# Reading the interface of a minibinder for a Chloroflexota protein

The target is a pyridoxamine 5'-phosphate oxidase N-terminal domain-containing protein from a Chloroflexota bacterium, and the binder is a helical miniprotein of 63 residues.

Target sequence: MRRDLTPDDIADLLHAPKCSTLATYRRDGMVLLSPVWHEWREGTFWVHVGRNDVKGQHVRSDPRVSLVLYDDTPPYCGIEMRGRATLIIEGEREAVRRIAIRYLGEKVGNAYVDGFNWEGMLLRIDAERTRIWDFRDEYTGLGG

Starting binder: DEDDDEAIKAIEEMLEAMKNTDDPEEIKKEFEKILKRLKDSGNEKVYKKVLKAYFILFFFLNF

The predicted pose of the binder on its target:
Amino acid sequence: MRRDLTPDDIADLLHAPKCSTLATYRRDGMVLLSPVWHEWREGTFWVHVGRNDVKGQHVRSDPRVSLVLYDDTPPYCGIEMRGRATLIIEGEREAVRRIAIRYLGEKVGNAYVDGFNWEGMLLRIDAERTRIWDFRDEYTGLGG
Amino acid sequence: DEDDDEAIKAIEEMLEAMKNTDDPEEIKKEFEKILKRLKDSGNEKVYKKVLKAYFILFFFLNF
Repeated sequence: MRRDLTPDDIADLLHAPKCSTLATYRRDGMVLLSPVWHEWREGTFWVHVGRNDVKGQHVRSDPRVSLVLYDDTPPYCGIEMRGRATLIIEGEREAVRRIAIRYLGEKVGNAYVDGFNWEGMLLRIDAERTRIWDFRDEYTGLGG
Repeated sequence: DEDDDEAIKAIEEMLEAMKNTDDPEEIKKEFEKILKRLKDSGNEKVYKKVLKAYFILFFFLNF
């Protein structure tokens, strides 16, 4: 596993139609883990959440978050990002459209978003630490 | 793009079910009827696409 990996080395994972897992902190200090649909944009993770979502409530009280995105089949790759979340309303419809297109394709994704009127917001992670692993360049001689 | 048109029809059916009730369990039950119909029809490509849309809706509704 290379020590000098960057997000560009795993761009295919970052843009794949896969769930990531977001950690937020409850008021009592316990962690909530949530499967989320992310967008990798502007060098970080953006997570679409509902306007009244409990994850948003946690972030308002304690902005610390962690996110992990990984491939659960060999050869493995993944990324963990730790940082602080900012809640943003501007552009959330455009972001959910891009996410839906990534999962469903352009035609179906647009139809999905056009018919869906739930209020949402974005959770942007302002990264403080990032850890990347990628075993794919060694798949014939997997470092196992 | 006949599969896309069929997927859109099923998604529109799901969204219409959401207009008929605010009860998350009733909405989930209606979505599951649509998914089962598609699985039973054998159109695997459409089923998988609508299933992705269902999980978007389900996570948004439950989180």

The site on the target includes a strand (S34, P35, V36), the adjoining W37 and the loop residue C19. Another portion runs from N52 to Q57, passing from loop into helix. A helical stretch bearing Y103, L104, K107, V108, A111, Y112 and G115 leads into a loop with F116, N117 and W118.

All structures and binding changes described here come from a prediction model, and none was measured in the lab. Each candidate makes one substitution in the running best and is compared with it. At the outset, the model cannot place the binder on the target with confidence.

## 1. A53W

Binder A53, in helix 3, has no contacts that can be assigned yet. With tryptophan there, the candidate is less likely to bind, by the model. Its placement remains uncertain, so contacts cannot explain the decline.

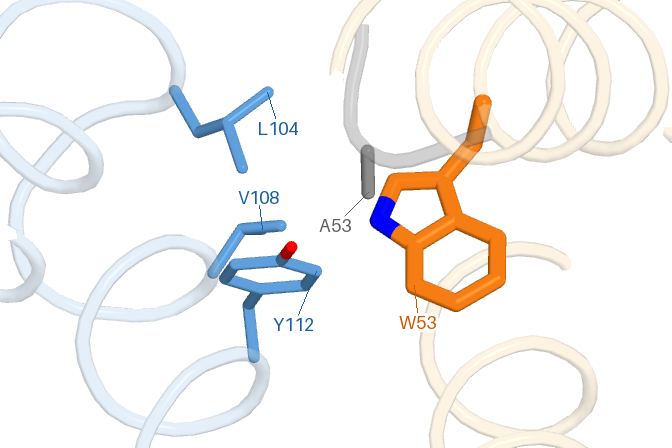
A53W with target L104, V108 and Y112, showing the old side chain in gray, the new one in orange and target residues in blue. Throughout, dashed lines are the polar contacts of just the one model drawn; only those that persist from model to model count as bonds in the text.

## 2. F63Q

Glutamine replaces the phenylalanine at the binder's flexible C-terminus, which likewise has no known partners. The substitution is predicted to be neutral. No reliable binding mode emerges, and the starting design remains the running best.

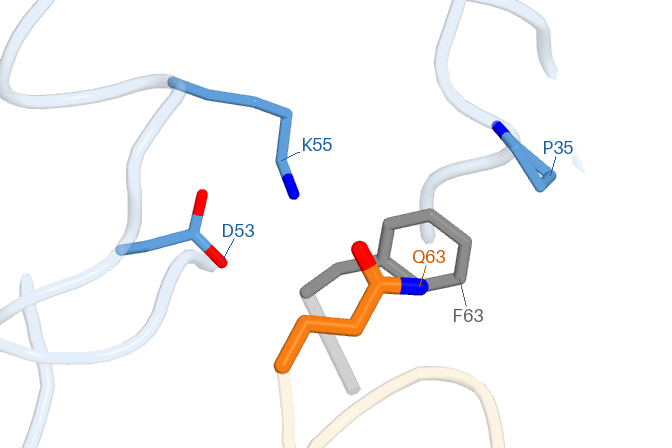
F63Q with target P35, D53 and K55.

## 3. F59S

Binder F59 lies within a run of hydrophobic residues in helix 3, its contacts also undefined. Exchanging it for serine raises predicted affinity, and this candidate becomes the running best.

The model now settles on a placement, with S59 just brushing target S34, P35 and K55. Such light contact suggests that the benefit comes from removing a ring that kept the helix from approaching the target's strand.

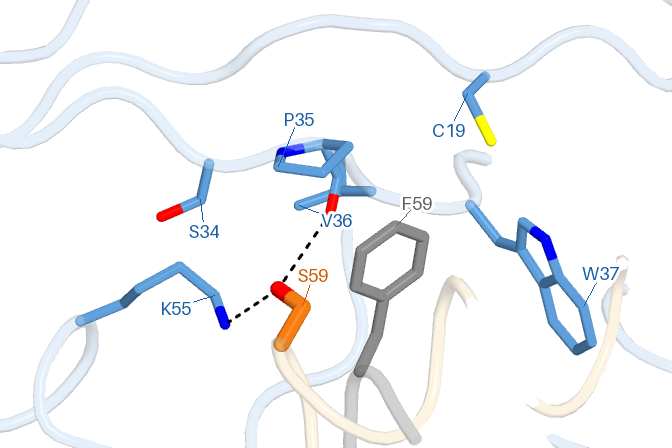
F59S beside target S34, P35, V36, W37 and K55.

## 4. L57Y

Binder L57, in helix 3, rests against target Y112 and W118. With tyrosine in its place, the binder is predicted to bind more weakly.

Y57 makes a backbone hydrogen bond with target Y112 and leans on F116. In helix 1, binder L15 loses target Y112 and W118, and binder K19 loses its hydrogen bond to the backbone of target G115. The ring may fit this aromatic patch less comfortably than leucine does.

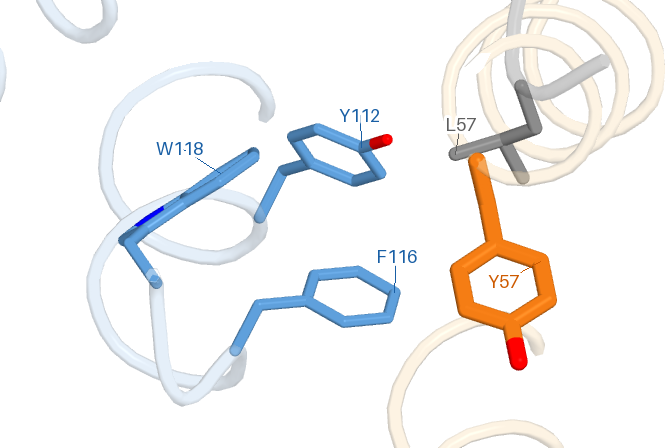
L57Y among target Y112, F116 and W118.

## 5. L57F

The same leucine, still against target Y112 and W118, now becomes phenylalanine. Predicted affinity decreases sharply, and the model can no longer position the binder reliably. Phenylalanine lacks tyrosine's hydroxyl, so hydrophobicity alone seems insufficient here, and shape probably matters.

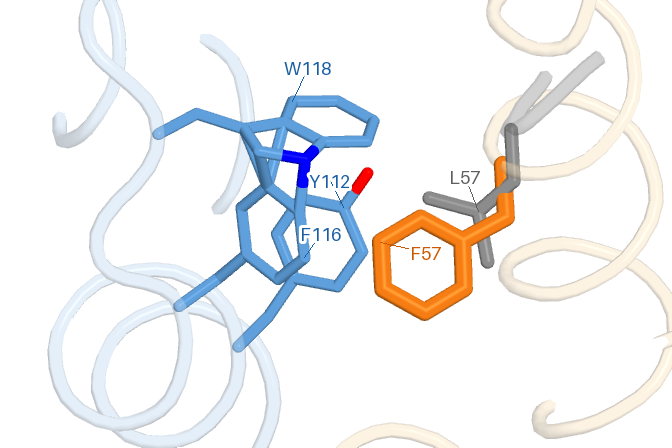
L57F with target Y112, F116 and W118.

## 6. F60S

Binder F60, near the end of helix 3, lies against target G50 and W118. Serine here is predicted to be beneficial, and the running best now carries F59S+F60S.

S60 contacts target D53 and forms a backbone-to-backbone hydrogen bond with target V54, while binder S59 settles onto target P35. A small side chain plausibly lets the main chain come close enough to bond. The gain comes despite the binder losing contacts from L15 to target Y112, M18 to target F116, and K19 to target G115.

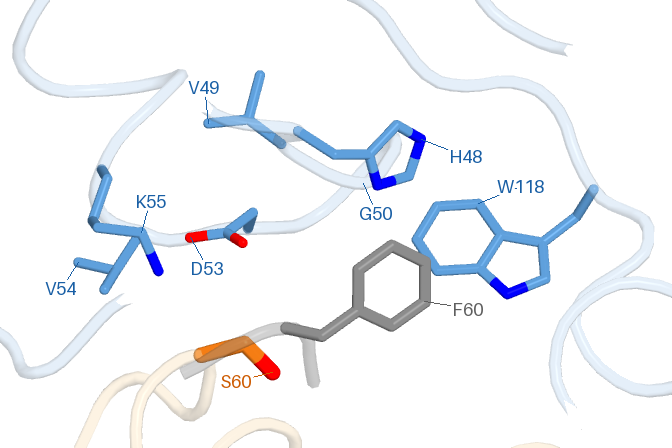
F60S near target G50, D53, V54, K55 and W118.

## 7. I56Y

Binder I56, in helix 3, sits on target V36 and W37. Tyrosine at this position lowers predicted affinity.

Y56 keeps target W37 and reaches Y112, but gives up V36. The helix 1 contacts lost with F60S return, yet do not compensate. Isoleucine's compact, branched shape probably suits the surface beside the strand better.

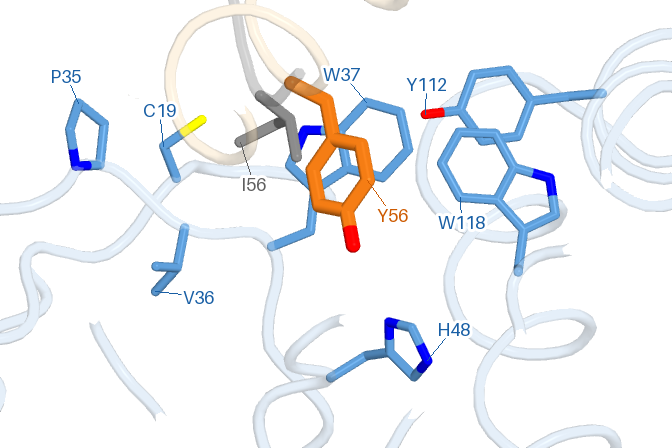
I56Y with target V36, W37 and Y112.

## 8. D4Y

Early in helix 1, binder D4 touches target K107 and V108. The tyrosine candidate is less likely to bind, by the model.

Y4 touches the same residues, so the contacts leave the result unexplained. One possibility is the loss of negative charge, which suits both a neighboring lysine and the start of a helix.

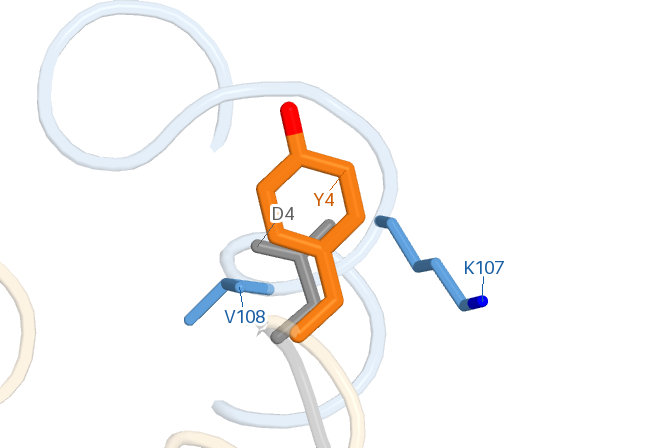
D4Y beside target K107 and V108.

## 9. L15N

Binder L15, in helix 1, covers target G115 and F116. Asparagine leaves predicted affinity essentially unchanged, and the running best keeps leucine.

N15 retains both partners and adds a hydrogen bond to the backbone of target Y112. Elsewhere, binder M18 and A53 gain contacts while binder D4, F55 and L57 lose some. These changes may roughly cancel.

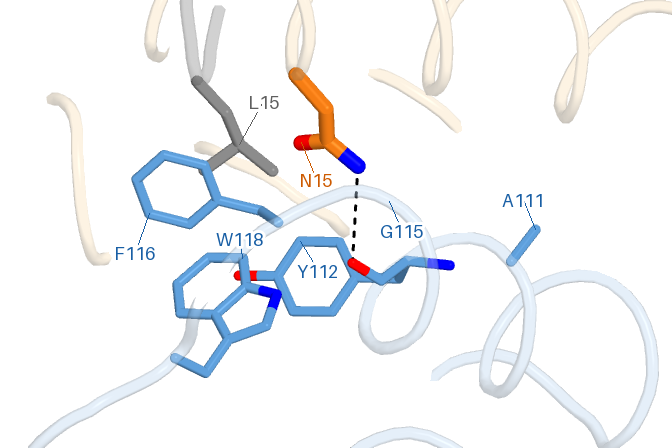
L15N with target Y112, G115 and F116.

## 10. L57R

In the running best, binder L57 leans on target Y112. Substituting arginine is predicted to be deleterious.

R57 contacts target F116 instead, and binder S59 loses a hydrogen bond to the backbone of target P35. A long, charged side chain may seat poorly among these aromatics, disturbing the helix farther along.

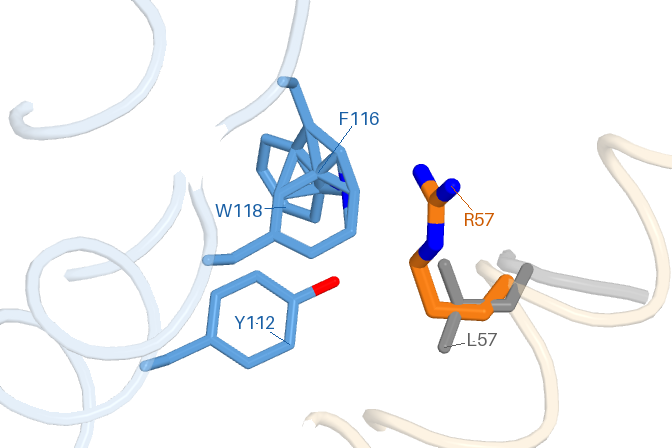
R57 replacing binder L57, with target Y112, F116 and W118.

## 11. L57H

Histidine next takes the place of the leucine against target Y112. Predicted affinity is lower.

H57 hydrogen-bonds to target Y112 and touches Y112, F116 and W118, but binder D4 slips off target K107 and binder N62 off target V54. More local contact need not make a better interface, since accommodating the ring may cost the fit at both ends.

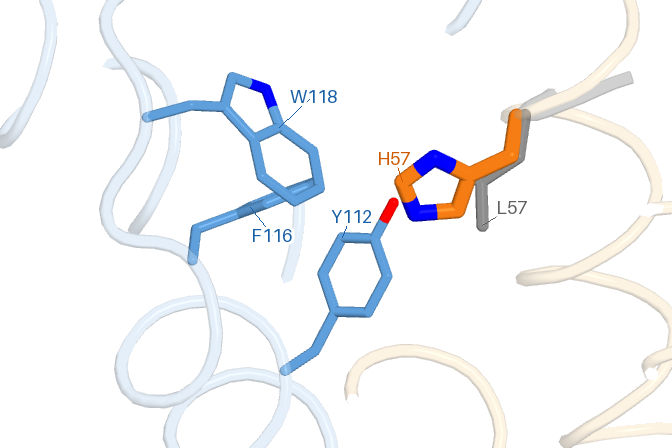
L57H among target Y112, F116 and W118.

## 12. D1E

Binder D1, at the loose N-terminus, only grazes target K107. Lengthening it to glutamate makes no appreciable difference to predicted binding. E1 grazes the same lysine with the same charge, as might be expected for a conservative substitution at the periphery.

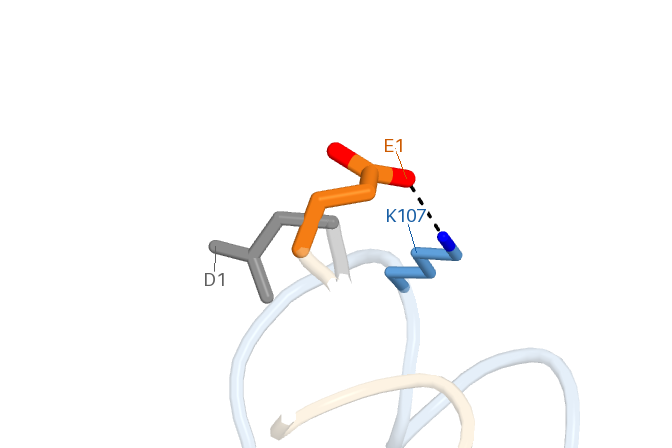
D1E near target K107.

## 13. A53G

Binder A53 now presses its methyl group against target Y112. With glycine, the binder is predicted to bind much more weakly.

G53 scarcely reaches target L104 and Y112, and the binder shifts. Its I11 picks up target A111, and its M18 and F31 pick up target F116. However, binder I56 leaves target V36, and S59 loses both its packing and its hydrogen bond with target P35. Glycine probably removes a support for helix 3 while also making that helix less stable.

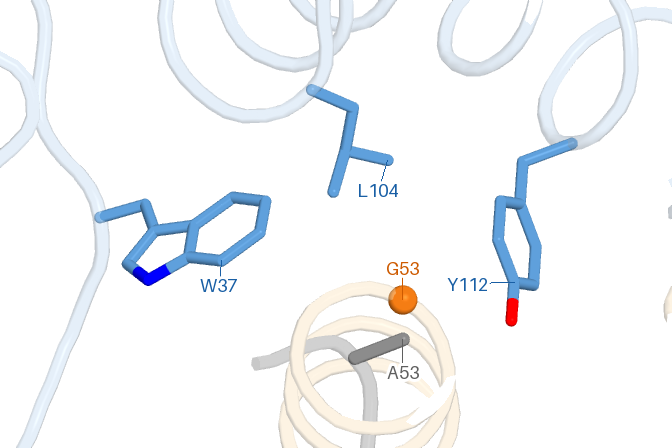
A53G with target W37, L104 and Y112.

## 14. L57Y

Tyrosine is tried again for binder L57, this time with S60 present and the leucine resting on target Y112. Predicted affinity decreases.

Y57 holds no consistent contact with the target, although binder M18 gains target F116. Seeing this result in both backgrounds strengthens the inference that the ring fits poorly.

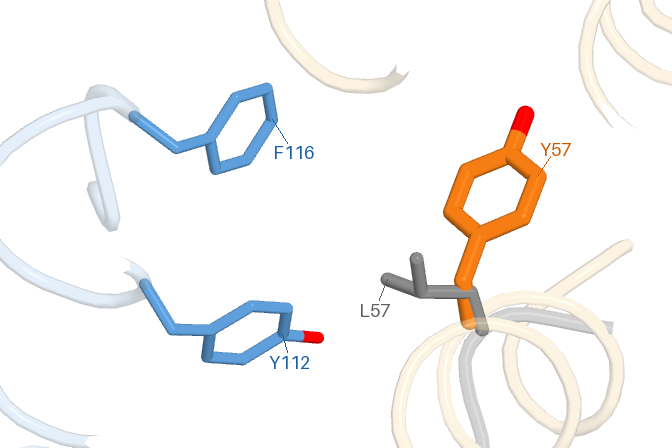
L57Y beside target Y112 and F116.

## 15. L57K

Lysine replaces binder L57, the partner of target Y112. This candidate is less likely to bind, by the model.

K57 touches target Y112 and F116, while binder F55 loses target C19. Lysine's hydrocarbon stem can lie along a ring, but it lacks leucine's branching and brings a charge into a largely nonpolar patch. Either could contribute.

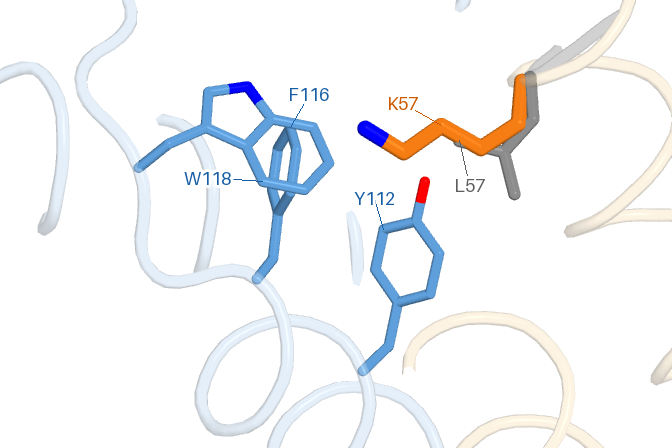
L57K with target Y112, F116 and W118.

## 16. F55L

Binder F55, in helix 3, contacts target C19 and P35. With leucine, the binder is predicted to bind far more tightly, and the substitution joins both serines in the running best.

L55 keeps target P35 and lets go of C19, so added contact at this position does not explain the gain. A smaller hydrophobic side chain may allow the helix to sit more naturally against the strand.

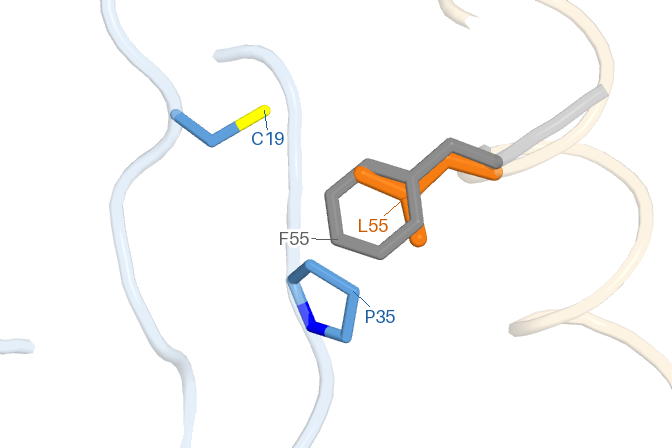
F55L beside target C19 and P35.

## 17. A53V

Valine replaces binder A53, which rests on target Y112. The effect is predicted to be neutral, so alanine stays.

V53 touches target L104 as well as Y112. The extra packing may be offset by valine's weaker preference for helices. Together with the glycine and tryptophan results, this suggests room for a small side chain.

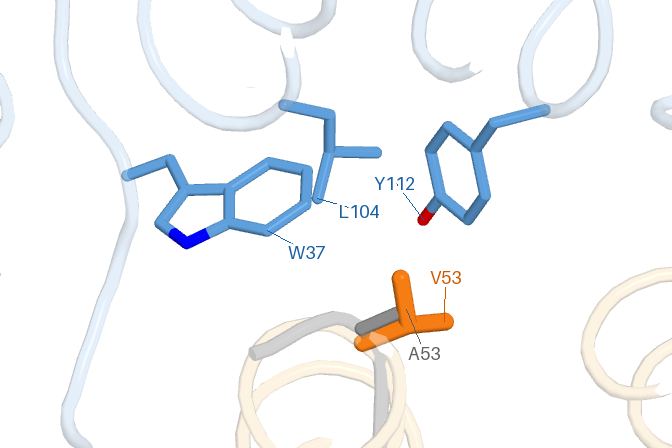
A53V with target W37, L104 and Y112.

## The best design

The best design is candidate 16, carrying F55L+F59S+F60S. It is far more likely to bind than the starting design, by the model, and its interface is predicted with confidence.

Final binder: DEDDDEAIKAIEEMLEAMKNTDDPEEIKKEFEKILKRLKDSGNEKVYKKVLKAYLILFSSLNF

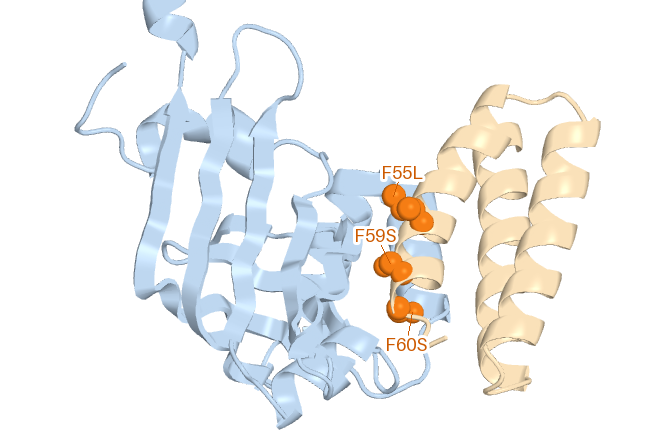
The whole final complex, with the target in pale blue, the binder in pale orange and side chains that differ from the start as orange spheres.

## What this target wants from a binder

The predictions favor compact hydrophobic side chains in the middle of helix 3. Binder L55 meets target P35, I56 meets target V36 and W37, and L57 meets target Y112 and F116. Position 57 looks particularly selective, as every replacement tried lowers predicted affinity. Binder position 53, against target Y112, suits alanine or valine.

At the end of that helix, the model prefers serine to phenylalanine. Binder S59 hydrogen-bonds to the backbone of target P35, and S60 pairs its backbone with that of target V54. Just beyond, binder N62 hydrogen-bonds to target Q57. Earlier in the helix, binder K49 and K52 bond to the backbones of target L104 and Y103, respectively, though neither lysine is varied.

Helix 1 follows the target's helical stretch. The acidic binder D4 and D5 meet target K107, D5 through a salt bridge, while binder A7, I8 and I11 cover target V108, A111 and Y112. Binder position 15 accepts leucine or asparagine, and binder K19 bonds to the backbone of target G115.

The predictions argue against large aromatics at binder positions 4, 53, 55, 56, 57, 59 and 60, against histidine or positive charge at 57, and against glycine at 53. Overall, they favor modest side chains that appear to let helix 3 lie close to the target.